# Nanobody design against bacterial 5-hydroxyisourate hydrolase

Target: MISIKKILLSLASLPIILSAAEYQLSTHILDISKGGNAKNVKVELYKLENNNQWTKIDEKYTGENGRITDFLPYTNTQNTVSGVYKLKFYTKDYFDKENTKSFYPYIEVGFEASKDQKHYHVPLTLSPFGYSTYRGS

Starting nanobody (both chains are numbered sequentially): QVQLVESGGGLVQPGGSLRLSCAASGSNLRYAAMGWYRQAPGEQRESVASMDFNGLTAYADSVKGRFTISRDNAKNTVALQMNSLKPEDTAVYYCHAFYDNSRYDAQYWGQGTQVTVSS

Co-folded model of the target and the binder:
């Protein structure tokens, strides 16, 4: 016979497994002119609405590691938010702080998210007069 | 384990040329941003040339028009062609690989190869 104290300790000792907040979208900026992470870059996230207008839905800054990992949080019933999105990278402000002449006032990367994918990584490699992107992992 | 091994350094006269090569093992350079860095005695390491996996390049102002970075994904190598060399180019040259994914980066350095530009 399991004692009431043993049952209560068993229930009380069960770890409360809090689900870590999950996010559907991350980005990273590598400044290849320095070979380093582009820190403190403003990045805006937009969603294309049914009326064909862009709505700003988030705004964050890259960290010391050049990353934003917390775009598009999951809701309680939605694994993936379908839609057309764009990221707007404020790269000229970044280069201006470095006293570096650069070409792009900002860079926008549009992409489509679907509910059959749990996560998207949309990185940017950046130089003063060029950039590239691809769907990352 | 990822290893980067540089070769092709040496002594050259001003105005001469050298070709550095960096061979990688334990990883596929096709997915990396590659770079060449240099460090002269008493100086900080500086970026010389870089290329991402899509062929976007960047060069230090001091080497533009003289140095060319290239990669050969089939041989898993990256190279630096150095033309019109100057005494100021004397340094240890390092190969660098930068890999990105959604959570972290992974960076690797070679051990370096000496380039000396002197009469």
């Amino acid at each position: 016979m399991i004692s009431i104290k043993k049952i209560l300790l068993s229930l009380a000792s069960l770890p409360i497994i809090l689900s870590a907040a999950e996010y559907q979208l991350s980005t990273h900026i590598l400044d290849i002119s320095k070979g380093g992470n582009a820190k403190n870059v403003k990045v805006e996230l937009y969603k294309l609405e049914n009326n064909n207008q862009w709505t700003k839905i988030d705004e964050k800054y890259t960290g010391e590691n050049g990353r934003i990992t917390d775009f598009l949080p999951y809701t309680n019933t939605q694994n993936t938010v379908s839609g057309v999105y764009k990221l707007k990278f404020y790269t000229k402000d970044y280069f201006d702080k470095e006293n570096t002449k650069s070409f792009y006032p900002y860079i926008e990367v549009g992409f489509e998210a679907s509910k059959d994918q749990k996560h998207y990584h949309v990185p940017l490699t950046l130089s003063p007069f060029g950039y590239s992107t691809y769907r990352g992992s | 384990q990822v290893q980067l091994v540089e070769s092709g350094g040496g002594l050259v006269q001003p105005g001469g040329s050298l070709r550095l090569s960096c061979a990688a093992s334990g990883s596929n350079l096709r997915y990396a941003a590659m770079g060449w860095y240099r460090q002269a005695p008493g100086e900080q390491r500086e970026s010389v040339a870089s290329m991402d996996f899509n062929g976007l390049t960047a060069y230090a102002d001091s080497v533009k028009g003289r140095f060319t970075i290239s990669r050969d994904n089939a041989k898993n190598t990256v190279a630096l062609q150095m033309n019109s060399l100057k005494p100021e180019d004397t340094a240890v040259y390092y190969c660098h690989a930068f890999y990105d994914n959604s959570r972290y980066d992974a960076q690797y350095w070679g051990q370096g190869t000496q380039v000396t530009v002197s009469s």

All structures and binding outcomes here are computed predictions, not measurements.

## CDR2 and its CDR3 partners

What does p.Leu56Tyr + p.Arg103Lys + p.Tyr104Phe do to the starting binder? The mutant is a poorer predicted binder, and the swaps are dropped. In CDR2, Tyr56 gains hydrogen bonds to the target's Ser127 and Gly130 but gives up leucine's packing against Tyr131. In CDR3, position 103 stays peripheral, while Phe104 loses a backbone hydrogen bond to target Arg67. No single swap can be blamed.

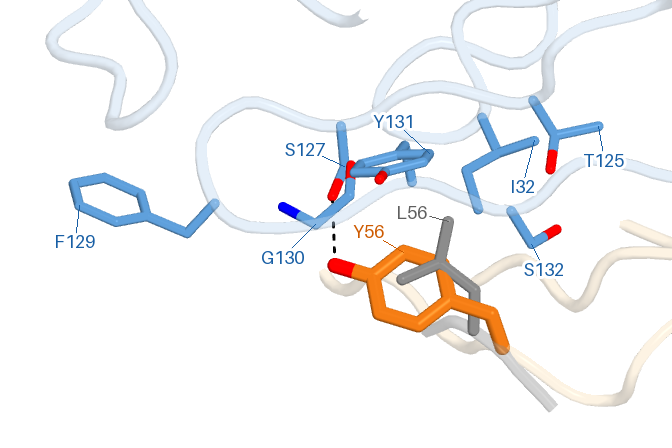
p.Leu56Tyr near target Ile32, Ser127 and Tyr131, with the old side chain gray, the new one orange and target residues blue. Only one of the repeated predictions is pictured each time, with dashes for its possible hydrogen bonds; a bond that most other predictions lack is treated as absent in the text.

How does p.Asp52Tyr + p.Phe98His + p.Tyr104Arg fare? It is strongly disfavored by the calculation, which finds no reliable pose. In the parent, the best design so far, Asp52 hydrogen-bonds to the target's Thr125 and Ser132, Phe98 rests on its His28 and Leu30, and Tyr104's backbone meets its Arg67. Any of these changes could be responsible.

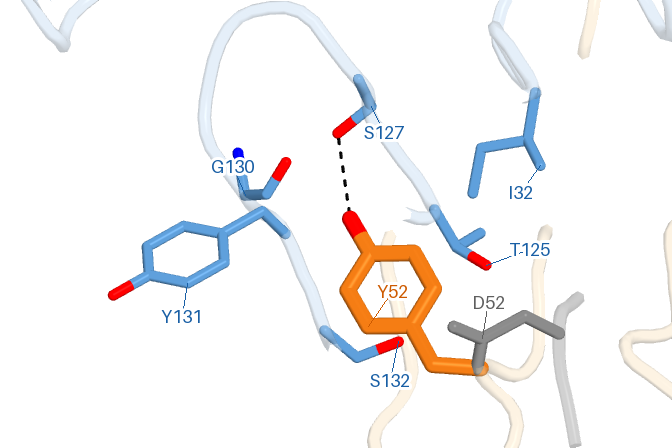
p.Asp52Tyr beside target Thr125 and Ser132.

What follows from p.Asn54Leu in CDR2? Predicted binding is essentially unchanged, so the parent stays. Leucine keeps asparagine's contact with target Ser132 and reaches Tyr134, while the binder's Asp52 loses its bond to Thr125. Gain and loss may cancel.

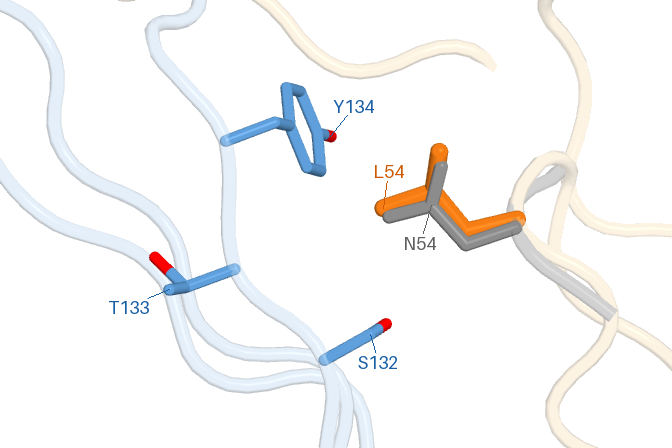
p.Asn54Leu beside target Ser132 and Tyr134.

What about p.Asp52Glu alone? The modelled interaction gets much weaker, with no dependable pose. Glutamate keeps the charge but is one carbon longer, which suggests that bonding to the hydroxyls of target Thr125 and Ser132 calls for aspartate's short reach.

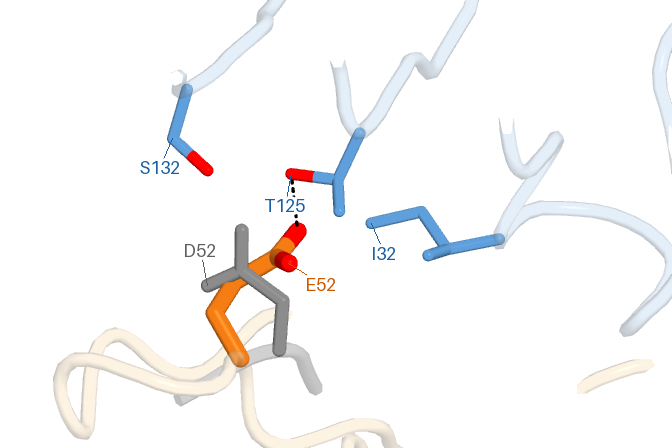
p.Asp52Glu near target Ile32, Thr125 and Ser132.

## CDR3 around the target's His121 and Arg67

How does the complex respond to p.Ser102Arg? The calculation is indifferent, and the swap is not kept. Serine touches target His121 and bonds to the Ser137 backbone; arginine holds on to both residues and adds His119. The extra reach brings no evident benefit.

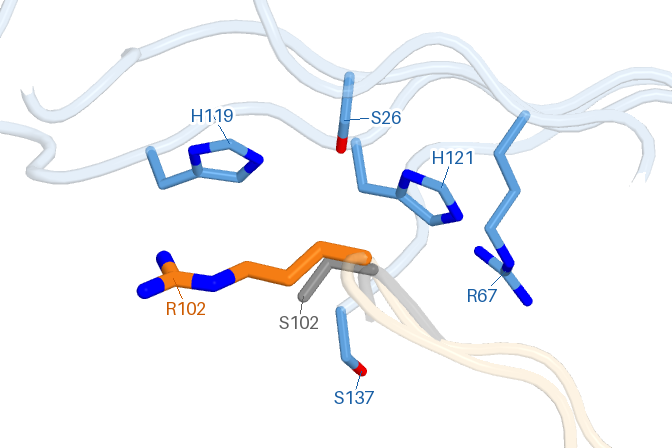
p.Ser102Arg among target His119, His121 and Ser137.

What does p.Asn54Leu + p.Ser102Ala + p.Asp105Ser do? It is predicted to stabilize the complex and becomes the parent. Leu54 again reaches target Tyr134. Ala102 stays against His121 and bonds through its backbone to Arg67, while position 105 shifts its hydrogen bond from the target's Asn37 to Arg67. Leu54 alone was neutral, so the CDR3 swaps or the combination probably matter.

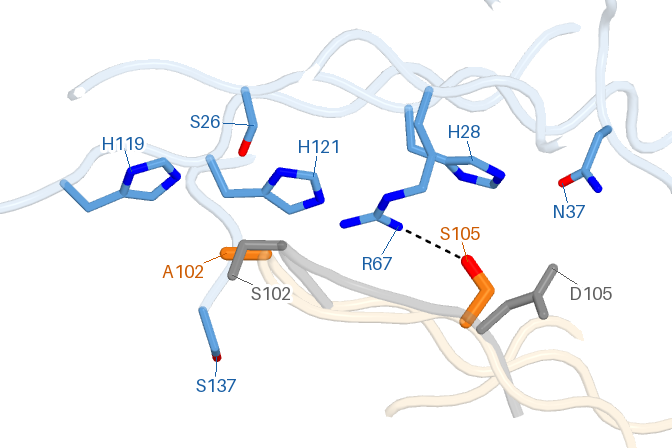
p.Ser102Ala + p.Asp105Ser near target Asn37, Arg67 and His121.

Where does p.Asp100Glu lead? This mutant is a better predicted binder and is carried forward. Glutamate preserves aspartate's salt bridge to target Arg67, its bond to His121 and its packing on His28, but trades a hydrogen bond with His28 for one with Tyr134. The longer acid may span this polar cluster more comfortably.

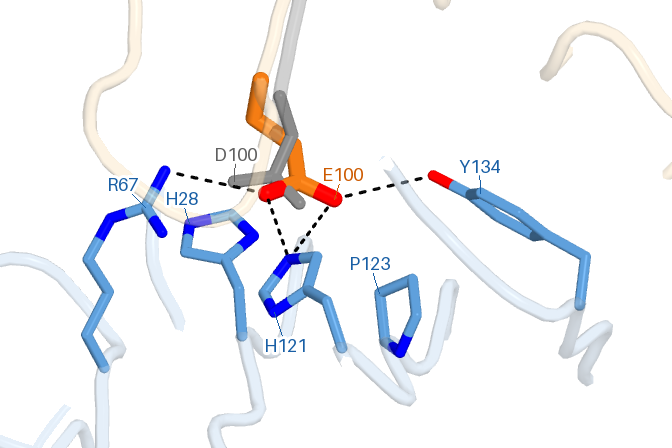
p.Asp100Glu among target His28, Arg67, His121 and Tyr134.

What happens with p.Thr57Ser + p.Glu100Lys + p.Asn101Arg? The swaps are predicted to destabilize the complex severely, leaving no credible pose. The parent's Thr57 only grazes the target, whereas Glu100 and the Asn101 backbone both engage target Arg67. Replacing a salt bridge with two positive charges near that arginine plausibly causes repulsion, though no swap is isolated.

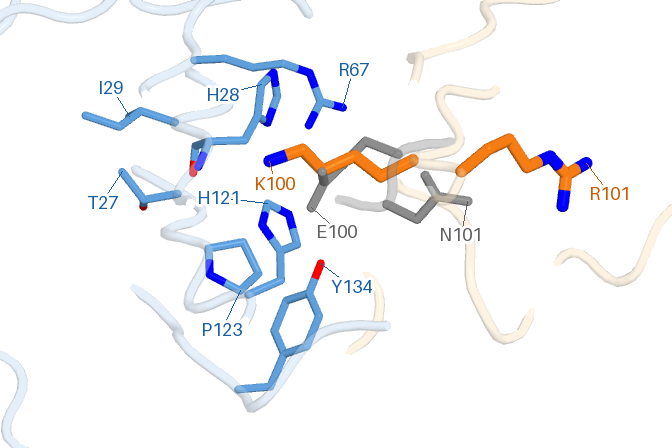
p.Glu100Lys + p.Asn101Arg near target Arg67 and His121, with the mutant laid onto the parent's pose.

## Along CDR3 and across to CDR2

What is the effect of p.Phe98Ile? The modelled interaction gets weaker. Phenylalanine lies against target His28 and Leu30; isoleucine keeps Leu30 and picks up Gly35 but leaves His28. A branched side chain may suit this patch less well than a flat ring.

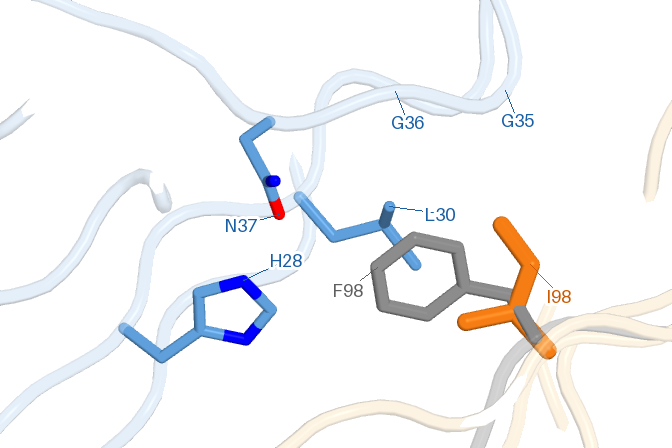
p.Phe98Ile near target His28, Leu30 and Gly35.

How does p.Ala58Asn + p.Phe98Ile + p.Ala102Leu compare with the parent? It is disfavored by the calculation. Asn58 adds target Ser127 to alanine's contacts with Ile32 and Ser33, and Leu102 adds packing against Ser137. Ile98 again misses His28 and, being unfavorable alone, may account for the decline.

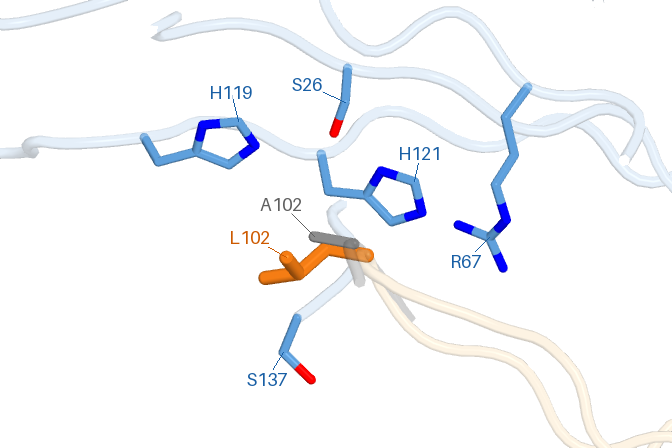
p.Ala102Leu near target His121 and Ser137.

What comes of p.Arg103Tyr? Predicted binding holds level, and Arg103 remains. Either side chain merely brushes target Arg67, so this position probably contributes little.

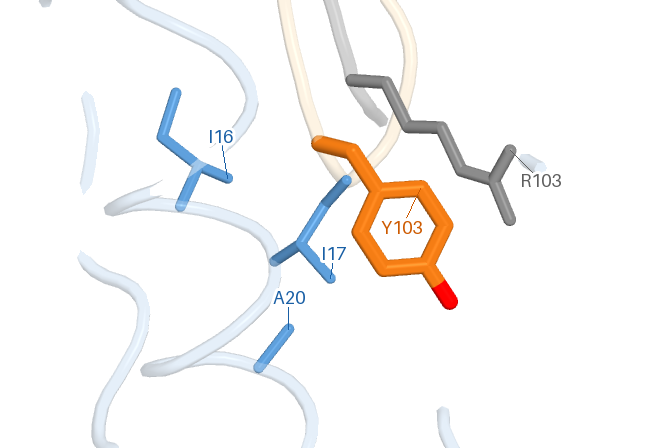
p.Arg103Tyr with target Ile16, Ile17 and Ala20.

And p.Phe53Arg + p.Phe98Asp + p.Tyr104Arg? The calculation rates it about equal to the parent, which is retained. Arg53 takes over phenylalanine's packing on target Tyr134, and Arg104 keeps the backbone bond to Arg67. Asp98, however, leaves His28 and scarcely meets Leu30. The contacts do not explain why this is tolerated, but the ring at 98 is evidently dispensable in some combinations.

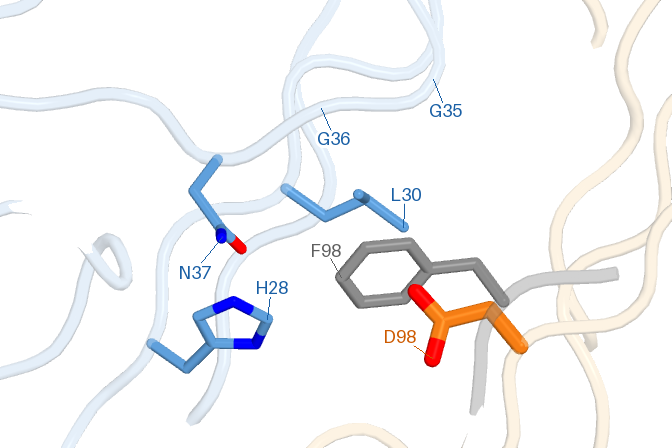
p.Phe98Asp near target His28 and Leu30.

What does p.Asn101Gln change? The mutant is a poorer predicted binder. Glutamine retains the backbone bond to target Arg67 but loses asparagine's contact with Ser137, and the binder's Glu100 bonds to His28 in place of Tyr134. The longer side chain may unsettle the loop.

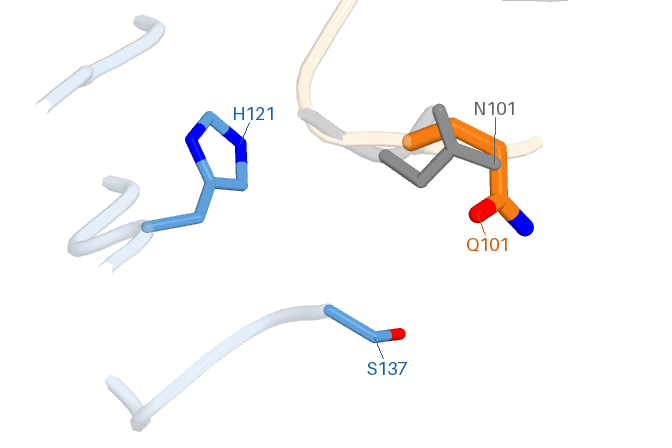
p.Asn101Gln beside target His121 and Ser137.

How does p.Glu100Asp + p.Asn101Ser + p.Tyr104Gly perform? The modelled interaction is about as strong as before, so the parent stands. Asp100 keeps the salt bridge to target Arg67 and exchanges Tyr134 for His28 as a hydrogen-bond partner, while Gly104 loses the backbone bond to Arg67. Ser101 also lacks the Ser137 contact, so that loss alone is unlikely to explain the glutamine result.

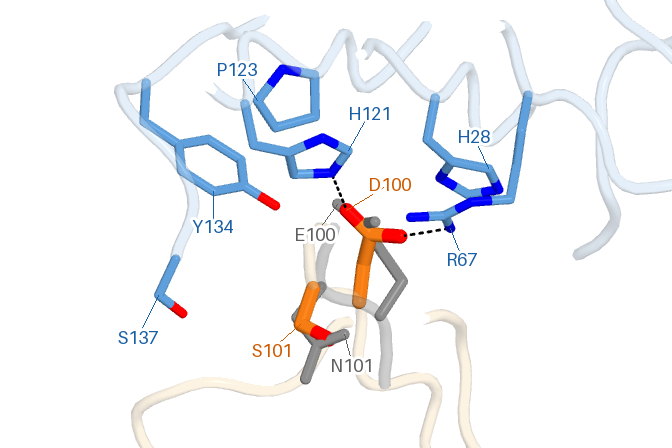
p.Glu100Asp + p.Asn101Ser near target Arg67, His121 and Ser137.

What is the outcome of p.Ser105Tyr? It is predicted to destabilize the complex. Tyrosine packs against target Ile16, Asn65 and Arg67 and forms a backbone bond with Ile16, but the hydrogen bonds from binder positions 104 and 105 to Arg67 disappear. Bulk here may disturb the loop's fit around that arginine.

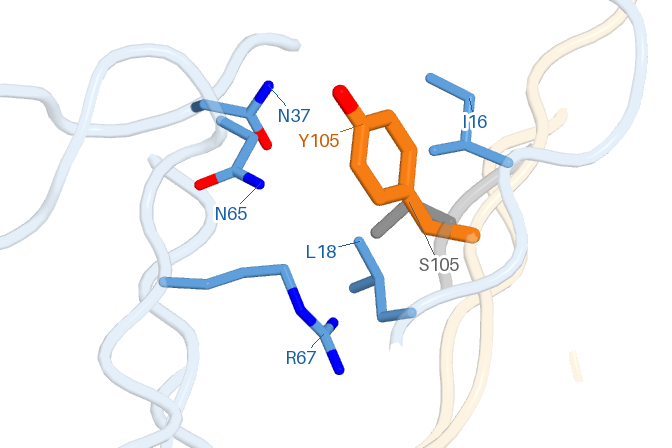
p.Ser105Tyr near target Ile16, Asn65 and Arg67, with the parent laid onto the new pose.

## Across the three loops

What does p.Asp52Leu do in CDR2? The mutant is a far poorer predicted binder, with no trustworthy pose. Leucine branches like aspartate but cannot reproduce its side-chain hydrogen bond to target Ser132 beside Thr125. Taken with the glutamate and tyrosine mutants, this suggests that the site needs both short length and polarity.

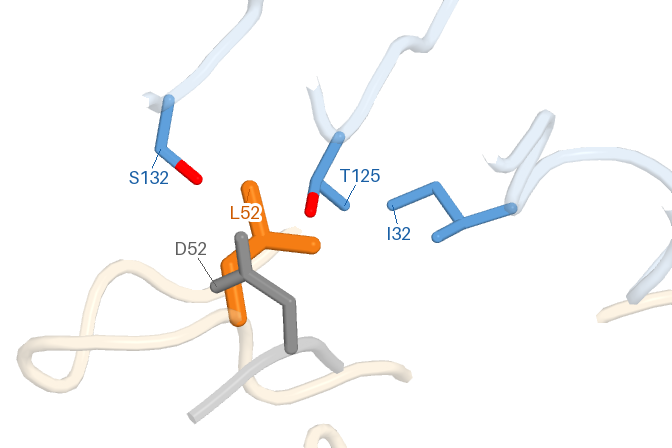
p.Asp52Leu beside target Thr125 and Ser132.

What about p.Ala32Val in CDR1? It is favored by the calculation and becomes the parent. Alanine has no lasting contact with the target, whereas valine reaches its Leu30. That hydrophobic contact apparently outweighs the loss of hydrogen bonds from the binder's Ser47 and Ser50 to the target backbone at Ser33 and Ile32.

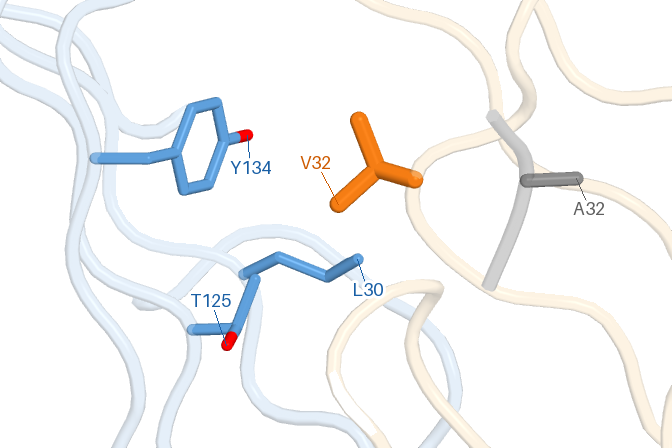
p.Ala32Val near target Leu30, Thr125 and Tyr134.

How does p.Ser105Asp, the starting residue, fare in this setting? Predicted binding barely moves, and serine stays. Aspartate gives up the hydrogen bond to target Arg67 and only skims His28, Asn37, Asn65 and Arg67, so that bond seems optional here.

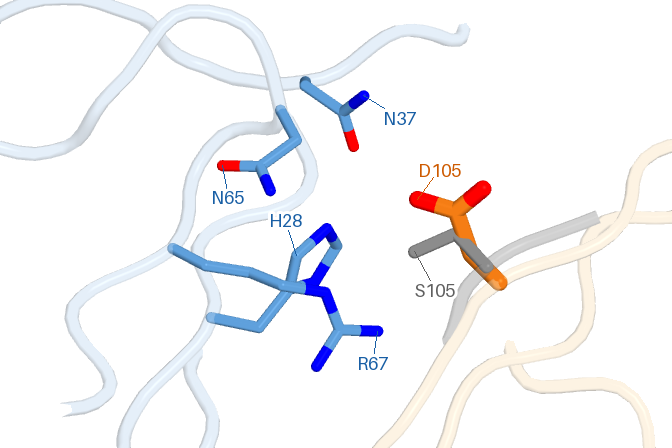
p.Ser105Asp near target Asn37, Asn65 and Arg67.

## The whole interface

The best design carries p.Ala32Val + p.Asn54Leu + p.Asp100Glu + p.Ser102Ala + p.Asp105Ser. It is a far better predicted binder than the start, with a confidently modelled interface.

Its sequence: QVQLVESGGGLVQPGGSLRLSCAASGSNLRYVAMGWYRQAPGEQRESVASMDFLGLTAYADSVKGRFTISRDNAKNTVALQMNSLKPEDTAVYYCHAFYENARYSAQYWGQGTQVTVSS

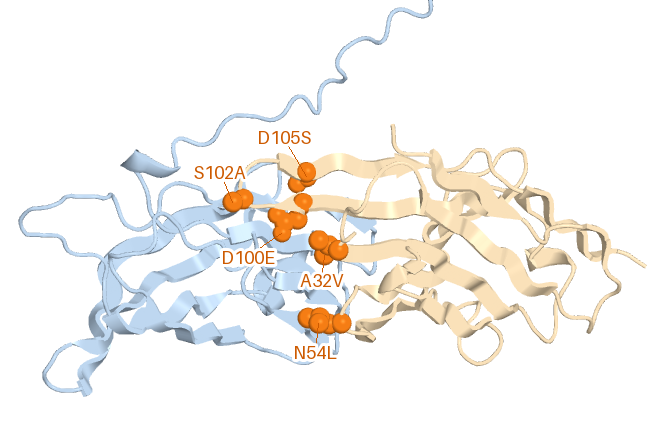
The final complex, with the target pale blue, the binder pale orange and the changed side chains as orange spheres.

The predictions favor two polar anchors on the binder. One is aspartate at 52, facing the target's Thr125 and Ser132. The other is an acid at 100, preferably glutamate, meeting target Arg67, His28 and His121, supported by backbone bonds to Arg67 from binder positions 101, 102 and 104.

Around these, they favor hydrophobic packing: Val32 against target Leu30, and Phe98 against His28 and Leu30, although one combination manages without that ring. In CDR2, Phe53 and Leu54 cover target Tyr134, and Leu56 and Ala58 cover Ile32. Short side chains suit binder positions 101 and 105, while 102 and 103 tolerate varied ones.

The calculations argue against longer or nonpolar residues at 52, isoleucine at 98, glutamine at 101, tyrosine at 105 and, probably, positive charge at 100 and 101 together. Added contacts alone do not ensure stronger predicted binding to this target.